# Substitutions in a minibinder against ferredoxin–NADP reductase

The target was ferredoxin–NADP reductase from *Oenococcus oeni*.

Target sequence: MDNEIFDIAIIGAGPAGLFAQFYAGLRELKTALIEATPRIGGQITALYPEKTILDVAGFLGISGRDLVNELKLQTDLVDSKTFLNSEVTNLKKIASHFEIEINHHASFLAKSVIIASGNGSFSPRKIDVPGSSEAEQSGMLTYLLPGLSEVADKDFAVVGGGNTAVDYAVELIDHDCHVSLIHRRDNFRAMESSVTKLKNSRRTNFLTPMKITGLSPKKEKLEIELQSVPDGAVKRVSVDRLIGGFGFTASSRTINQWEEFPEQFNQGFLTNEAQMTSIAGIFAIGDASIYPGKSDLIATAFGEAPTAINQAVNYFDPDRGGPQHSTSLNKKEVFKHDRIKSRYNS

Starting binder sequence: SEKVTIRIEGDSPEALEKALYEILERALELGGEVYIEYEGNELTIEVEGLPKEALERIKELAEKIARETGVKVKIRIKEEK

Predicted structure:
Amino acid sequence: MDNEIFDIAIIGAGPAGLFAQFYAGLRELKTALIEATPRIGGQITALYPEKTILDVAGFLGISGRDLVNELKLQTDLVDSKTFLNSEVTNLKKIASHFEIEINHHASFLAKSVIIASGNGSFSPRKIDVPGSSEAEQSGMLTYLLPGLSEVADKDFAVVGGGNTAVDYAVELIDHDCHVSLIHRRDNFRAMESSVTKLKNSRRTNFLTPMKITGLSPKKEKLEIELQSVPDGAVKRVSVDRLIGGFGFTASSRTINQWEEFPEQFNQGFLTNEAQMTSIAGIFAIGDASIYPGKSDLIATAFGEAPTAINQAVNYFDPDRGGPQHSTSLNKKEVFKHDRIKSRYNS
Amino acid sequence: SEKVTIRIEGDSPEALEKALYEILERALELGGEVYIEYEGNELTIEVEGLPKEALERIKELAEKIARETGVKVKIRIKEEK
């Protein structure tokens, strides 16, 4: 419950949105970063986490996962709010502000909006069996890894047969979990080295070929009903958590149902040199924007983000002044970061 | 309803990413729902929620990408009831 008005609402926590959040923090703006999925990183962490990216300035090659981690470290230096699991379901102009509706019921206000989400949302593909909704509401069924700091010796089940499920299982055994890996077939279509690692681990129990036919959350454990694919025999197992690893679905968001919906061209929002859309006070960056001469690169989005932030300030607070002030954090605060501290003190 | 399943295999991560981006962008433009997973060195894309004619255009796009980049594709249109 918040009567607070944000200076800028940033929609989408991919690389463009993360950098915009950081830069806005350097300008000492009050920002909300809004992400529909449970995790930051957008398309890059969902689809390309291990891909080496060669064309991000300042890095001699960096994986998608590592790039997002570096951007997260930057945002940690600034005071900002991040709202995960938060789909923007409507955008409405109210007087001089924008009302941002989240998940069809919650809302808050911002003086300006930056659209940094691409053409679609990426969400995990979900299981649909008796009891799956209740299991998910209880938190015992999820589709992404939990925080791994306190999971040692817990019993997990992971269901799926591709890279997503196998990678989840590998990460869990690397953090001393016990993992039952459930799949409809005996063979997995995943990286051979990862499958071999699971087969060689005493912490892995293969429950194949089996399918899940029901879920029952109990007081402390989740009961999983399994059916053997060849003969239909029923088996029940009990685990602390079940993680679905079925890859991802992508679909168009309900963006085109917003009351304030800017003009589009070729699936991007048409912007001018200020990154402003056809609606004053609404900006677009990254894959969300299109203009003559646009290159769809992360490097381009990183240049667009400061432009959009500074022009948003000009829109809602023109007397604040431009970026003539230092964009550096206070030397004391920056100097305290371990990596920056070692570079300047050694 | 009908869906198209496209399995793309190639030695180049860049070629697989380009194929994914182009197919995904077109399918979302048409209003489809897209399932995506890497299975070993193979990229699986399933597109559904589109009329048969649109699924054929997605198939044609995948075939064009295969010719242009040299990736191997296997494409199947399947009715699900």

All structures and effects were computed by prediction, and none was measured in the laboratory.

## Binder position 38 and accompanying sites

Step 1. Introducing Y38F into the binder left its predicted affinity about the same. The substitution removed a hydroxyl from the second strand while keeping the aromatic ring. Neither design could be placed reliably on the target, and the starting sequence remained the parent.

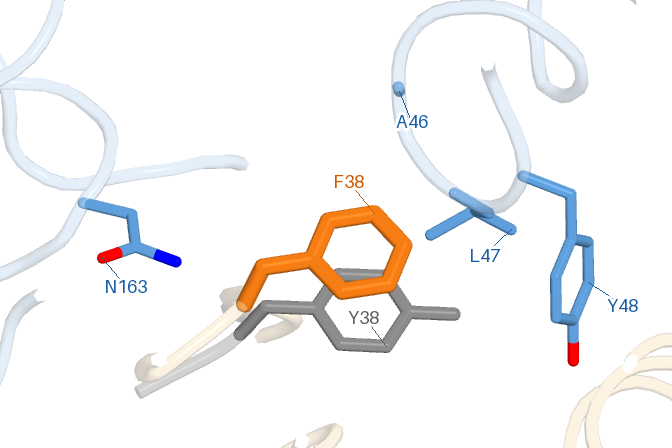
Binder Y38F near target L47, Y48 and N163, with the old side chain gray, the new one orange and target residues blue. The close-ups each come from a single predicted structure, whose polar contacts are dashed; only those that persist from model to model count as bonds in the text.

Step 2. The verdict on L24F/Y38W was predicted binding as poor as the parent's. Larger, aromatic side chains in the first helix and second strand left the docking uncertain, and neither was kept.

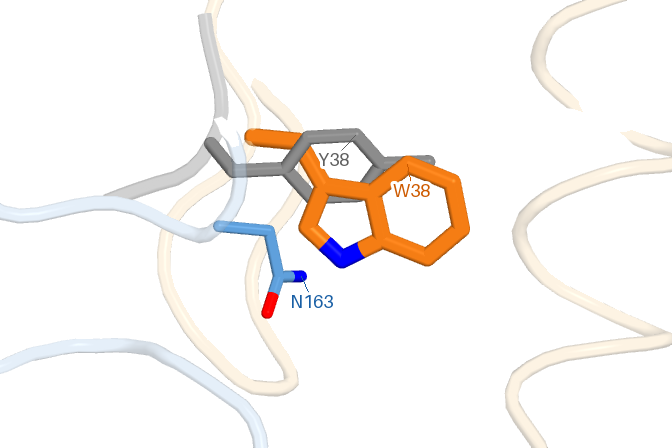
Binder Y38W beside target N163, with the old binder laid onto the new pose.

Step 3. In the E37D/Y38W variant, the binder's modelled hold on the target was equally weak. Shortening the acidic side chain next to the new indole produced no dependable binding mode, so the parent stood.

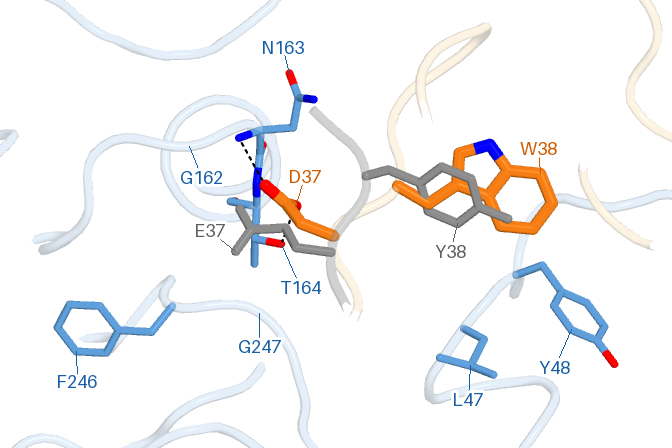
Binder E37D/Y38W with target residues including N163, T164 and G247.

Step 4. Y38L was predicted to leave the binder slightly better able to bind the target. A smaller, branched side chain may have been easier to accommodate than the ring, but the placement was still too uncertain for contacts to support this. Y38L became the parent.

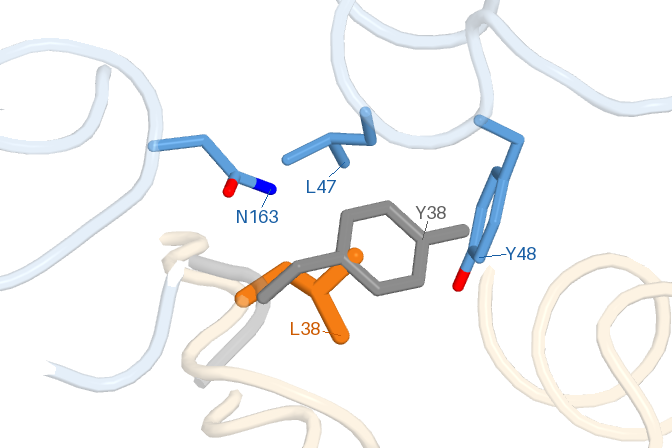
Binder Y38L near target L47, Y48 and N163.

Step 5. L38W/T44E amounted to a predicted setback. It exchanged the leucine for an indole and added a negative charge to the third strand. With no reliable complex before or after, the loss could not be traced to either substitution, and both were dropped.

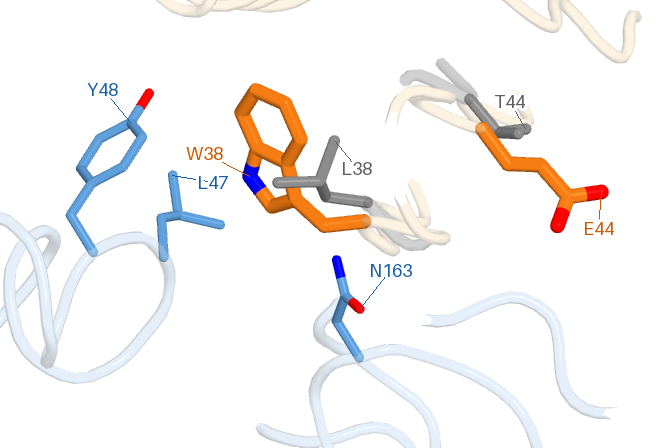
Binder L38W/T44E with target L47, Y48 and N163.

Step 6. With L28W/L38W, binding was expected to be poorer. Leucines in the helix and strand both became tryptophan, and the docking stayed unresolved. Sharing L38W with step 5 made bulk at that position a plausible cause, and the parent was retained.

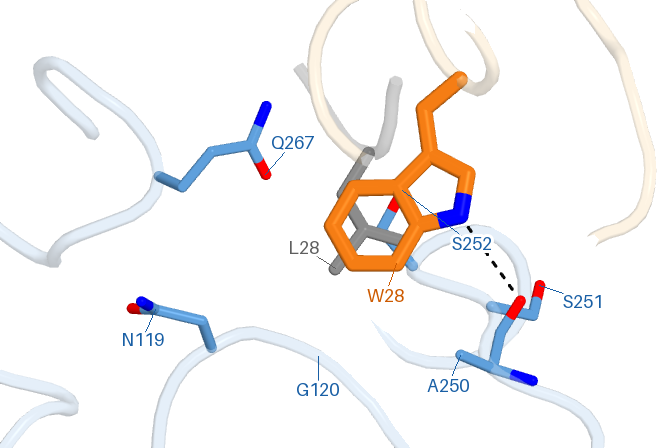
Binder L28W near target A250, S251, S252 and Q267.

## The second strand around target N163 and R189

Step 7. Introducing E39Q into the binder increased its predicted affinity. With an amide replacing the carboxylate, a defined complex emerged in which binder Q39 lay against target R189. Along the same strand, binder L38 formed a main-chain hydrogen bond with target N163, and binder Y35 rested on target R125, G247 and F248.

A neutral amide may have been less costly to bury, although the contacts did not explain why removing an acid beside an arginine should help. E39Q was carried forward with L38.

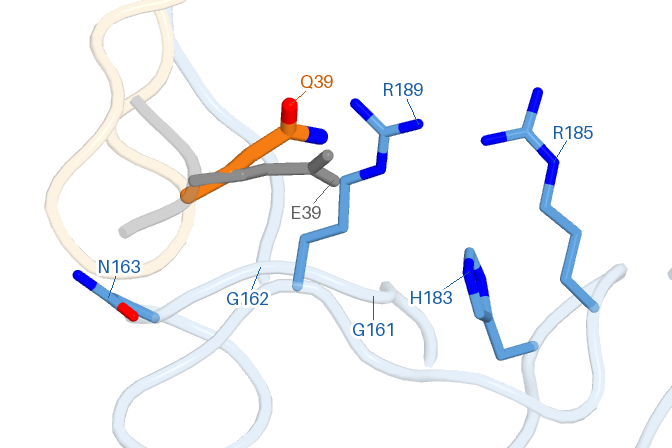
Binder E39Q among target residues including N163, R185 and R189.

Step 8. The verdict on E29Y/L38W/Q39E was sharply reduced binding in the prediction. In the parent, helix residue E29 only grazed target Q267, whereas binder L38 and Q39 engaged target N163 and R189. The variant no longer docked reliably and was discarded. The strand substitutions seemed the likelier cause, though none was isolated.

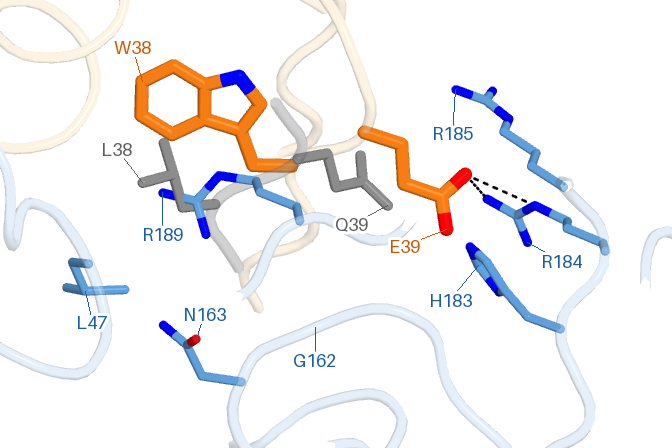
Binder L38W/Q39E with target residues including L47, N163 and R189.

Step 9. In the Y35F/L38W/Q39E variant, the binder's computed hold on the target was far weaker. Besides packing through its ring, the parent's Y35 had hydrogen-bonded to the backbone of target G247. Phenylalanine lacked the hydroxyl that could supply such a bond, but any cost was inseparable from the substitutions at 38 and 39. The complex became uncertain, and the parent stayed.

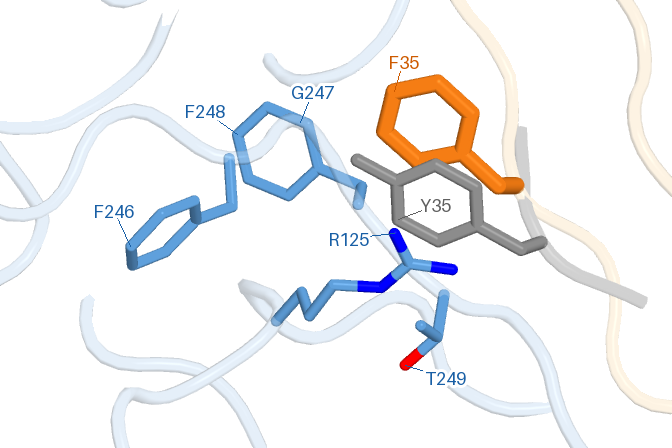
Binder Y35F near target R125, G247 and F248.

Step 10. L38W/Q39E/T44W was predicted to leave the binder much less able to bind. Binder T44, on the third strand, had made no persistent target contact, so its replacement removed no evident interaction. The loss of a defined complex again pointed toward the pair facing target N163 and R189. The variant was not kept.

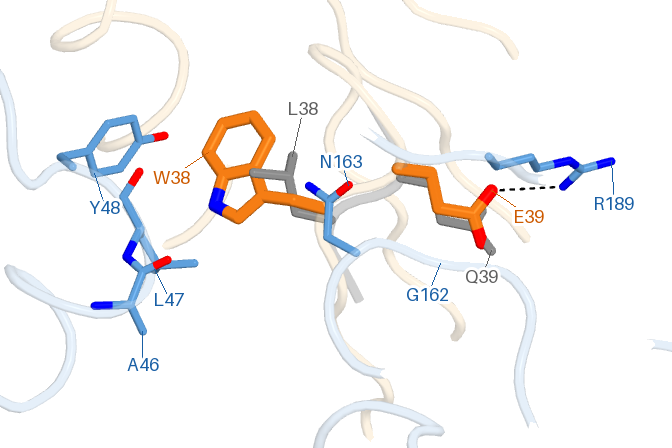
Binder L38W/Q39E with target residues including Y48, N163 and R189.

Step 11. L38W/Q39D amounted to a large predicted setback. Aspartate was charged and shorter than the glutamine that had lain along target R189, and no trustworthy placement remained. Substitutions at these two strand positions were therefore enough for a large loss, and the parent was retained.

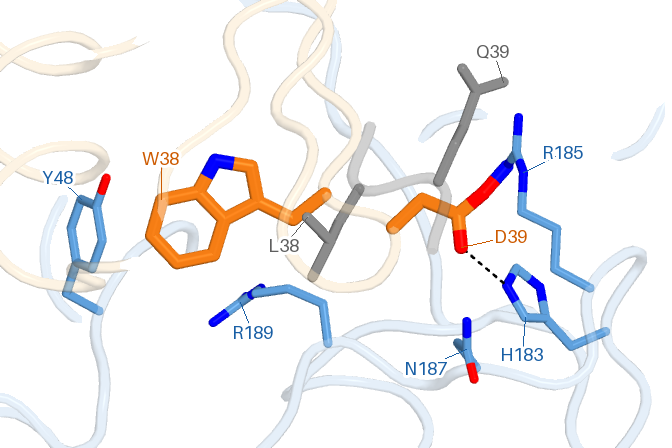
Binder L38W/Q39D near target Y48, R185 and R189, with the old binder laid onto the new pose.

Step 12. With Y21L/L38W/Q39E, binding was expected to be far poorer. Y21L removed a ring on the binder's helix that had rested against target I44. The variant had no reliable docking and was rejected. Like steps 8 to 11, it paired W38 with an acid at 39. One possible reading was that the indole crowded the surface near target Y48 and N163, where binder L38 had fitted.

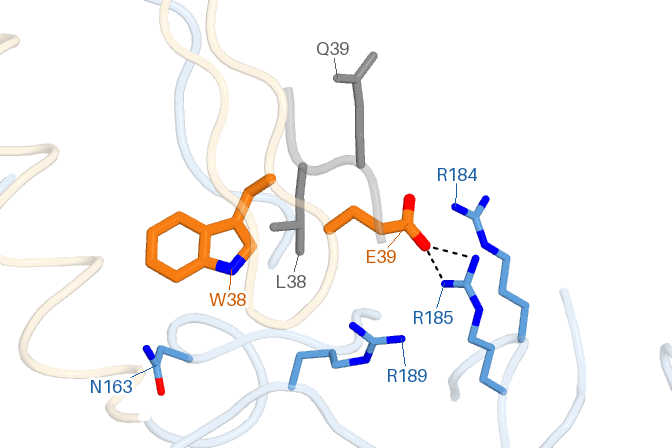
Binder L38W/Q39E near target N163, R185 and R189, with the old binder superposed on the new pose.

## The binder's helix and strands around target F246 to S252

Step 13. Introducing Y21W/Y35W/Q39E/T44Y into the binder slightly increased its predicted affinity. Binder W21 kept the contact with target I44, and binder Y44 formed no lasting interaction with the target. W35 stayed against target R125, where an indole could suit the guanidinium group. Its other packing moved from target G247 and F248 to T249, and its hydrogen bond moved to the backbone of F246. Binder E39 still lay along target R189 and now made a salt bridge with it.

Elsewhere, binder L28 met target S252, and binder E37 gained hydrogen bonds to target T164 and the G247 backbone. Binder E17 and L20 lost contact with target I44, and the backbone of binder G31 lost its bond to target R253.

All four substitutions were carried forward, with none individually creditable. Glutamate at 39 was tolerated here beside L38, which suggested that W38 had been the main liability in the earlier combinations.

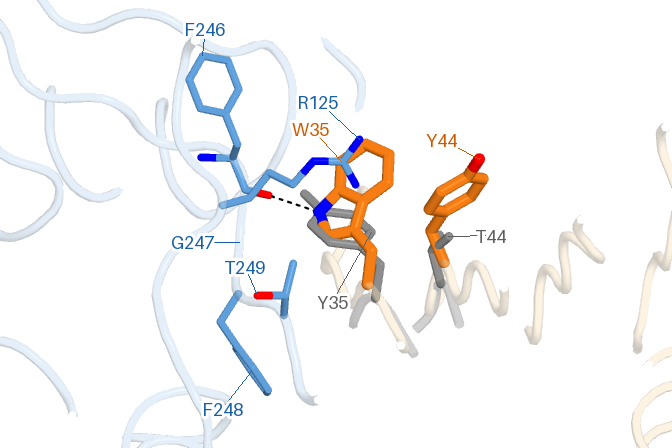
Binder Y35W/T44Y with target residues including R125, F246 and T249.

Step 14. The verdict on I36W/L38F was improved binding in the model. Binder I36 had contributed only a main-chain hydrogen bond with target F248. W36 preserved it and spread its indole over target F122, F248, T249 and A250, plausibly covering a partly aromatic patch that isoleucine could not reach.

Binder F38 retained the backbone bond and packing with target N163 but lost leucine's contact with target Y48, while binder E37 gained packing against target G247. The contacts suggested W36 as the larger contributor, although it was not tested alone. The double variant became the parent.

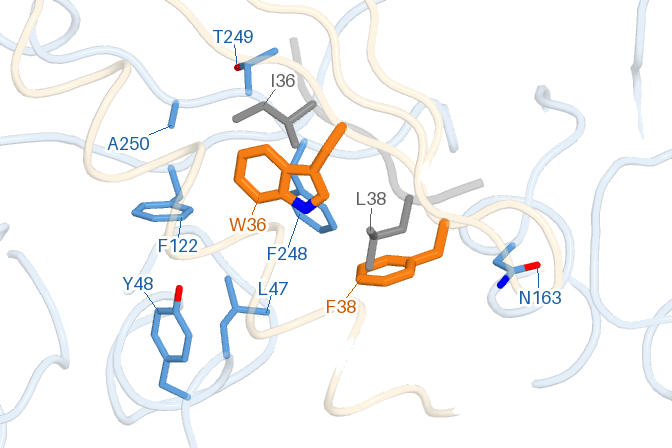
Binder I36W/L38F with target residues including F122, N163, F248 and A250.

Step 15. In the E25R variant, the binder's predicted hold on the target was stronger. Neither side chain at this helix position touched the target consistently, so direct contacts did not explain the gain. The charge reversal may have altered longer-range electrostatics or stabilized the glutamate-rich helix. R25 was carried forward.

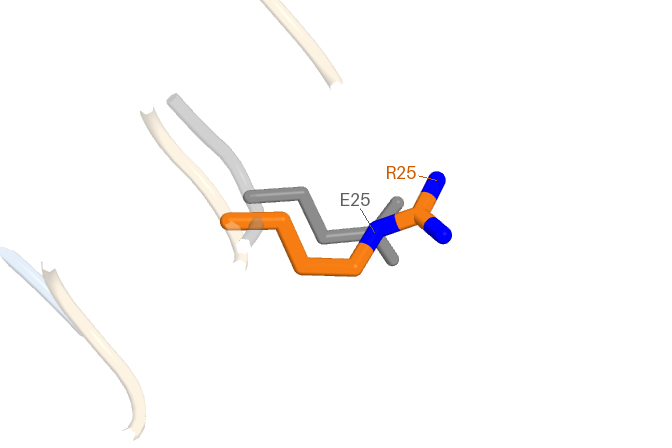
Binder E25R, with no target residue close enough to be drawn.

Step 16. L20W/E33W/V34L was predicted to leave the binder far less able to bind. Helix position 20 had no stable target contact before or after. On the second strand, W33 leaned on target T249, whereas E33 had only brushed target A250 and S251, and L34 kept valine's main-chain bond with target A250.

Binder W21 gained contact with target N119, and binder R25 bonded to the backbones of target N266 and Q267. However, binder W36 lost its packing against target F122, and binder E39 lost its salt bridge to target R189. The added bulk may have shifted the helix against the sheet, trading central interactions for less useful peripheral ones. The variant was rejected.

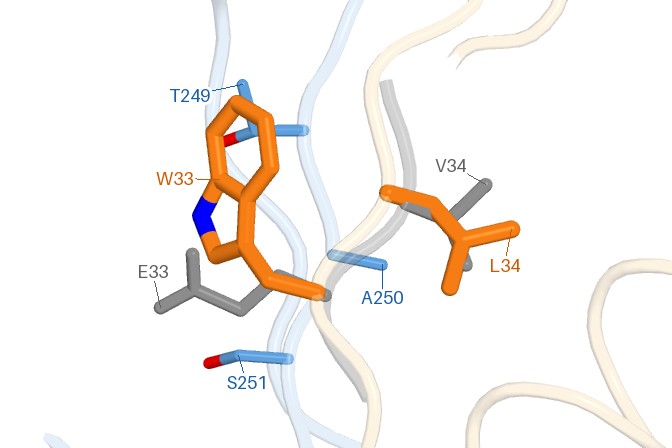
Binder E33W/V34L near target T249, A250 and S251, with the old binder laid onto the new pose.

## The whole interface

The best design came from step 15 and differed from the start by Y21W/E25R/Y35W/I36W/Y38F/T44Y. Its predicted binding was far better than that of the starting design, and its interface was modelled with moderate confidence.

Final binder sequence: SEKVTIRIEGDSPEALEKALWEILRRALELGGEVWWEFEGNELYIEVEGLPKEALERIKELAEKIARETGVKVKIRIKEEK

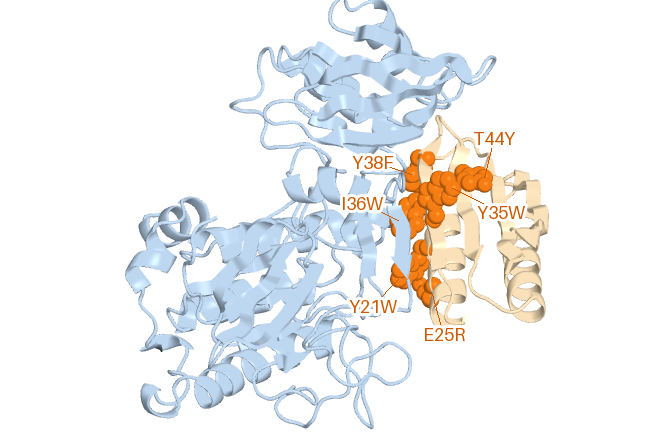
The final complex, with the target pale blue, the binder pale orange and side chains that differ from the start as orange spheres.

The predictions favored an interface built on the binder's second strand, with main-chain hydrogen bonds from V34, W36 and F38 to target A250, F248 and N163, respectively. Large aromatics suited binder positions 35 and 36, one against target R125 and T249 and the other over target F122 and F248. Binder E37 supplied hydrogen-bond acceptors for target T164 and the G247 backbone. Position 39 suited a long polar side chain against target R189: glutamine helped in an early background, and glutamate formed a salt bridge in a later one.

Beyond the strand, the backbone of binder G40 bonded to target N163 and R189, binder N41 met target M191, and binder E42 paired with target R189, although binder R7 placed a like charge nearby. On the binder's helix, hydrophobic W21, L24 and L28 covered target L47, F122 and A250 to S252, respectively, and arginine was preferred to glutamate at 25.

The predictions disfavored combinations that replaced binder L38 with tryptophan, whereas leucine or phenylalanine was accommodated there. They also disfavored enlarging binder positions 20, 33 and 34 together, which came with the loss of packing on target F122 and of the E39 salt bridge to target R189.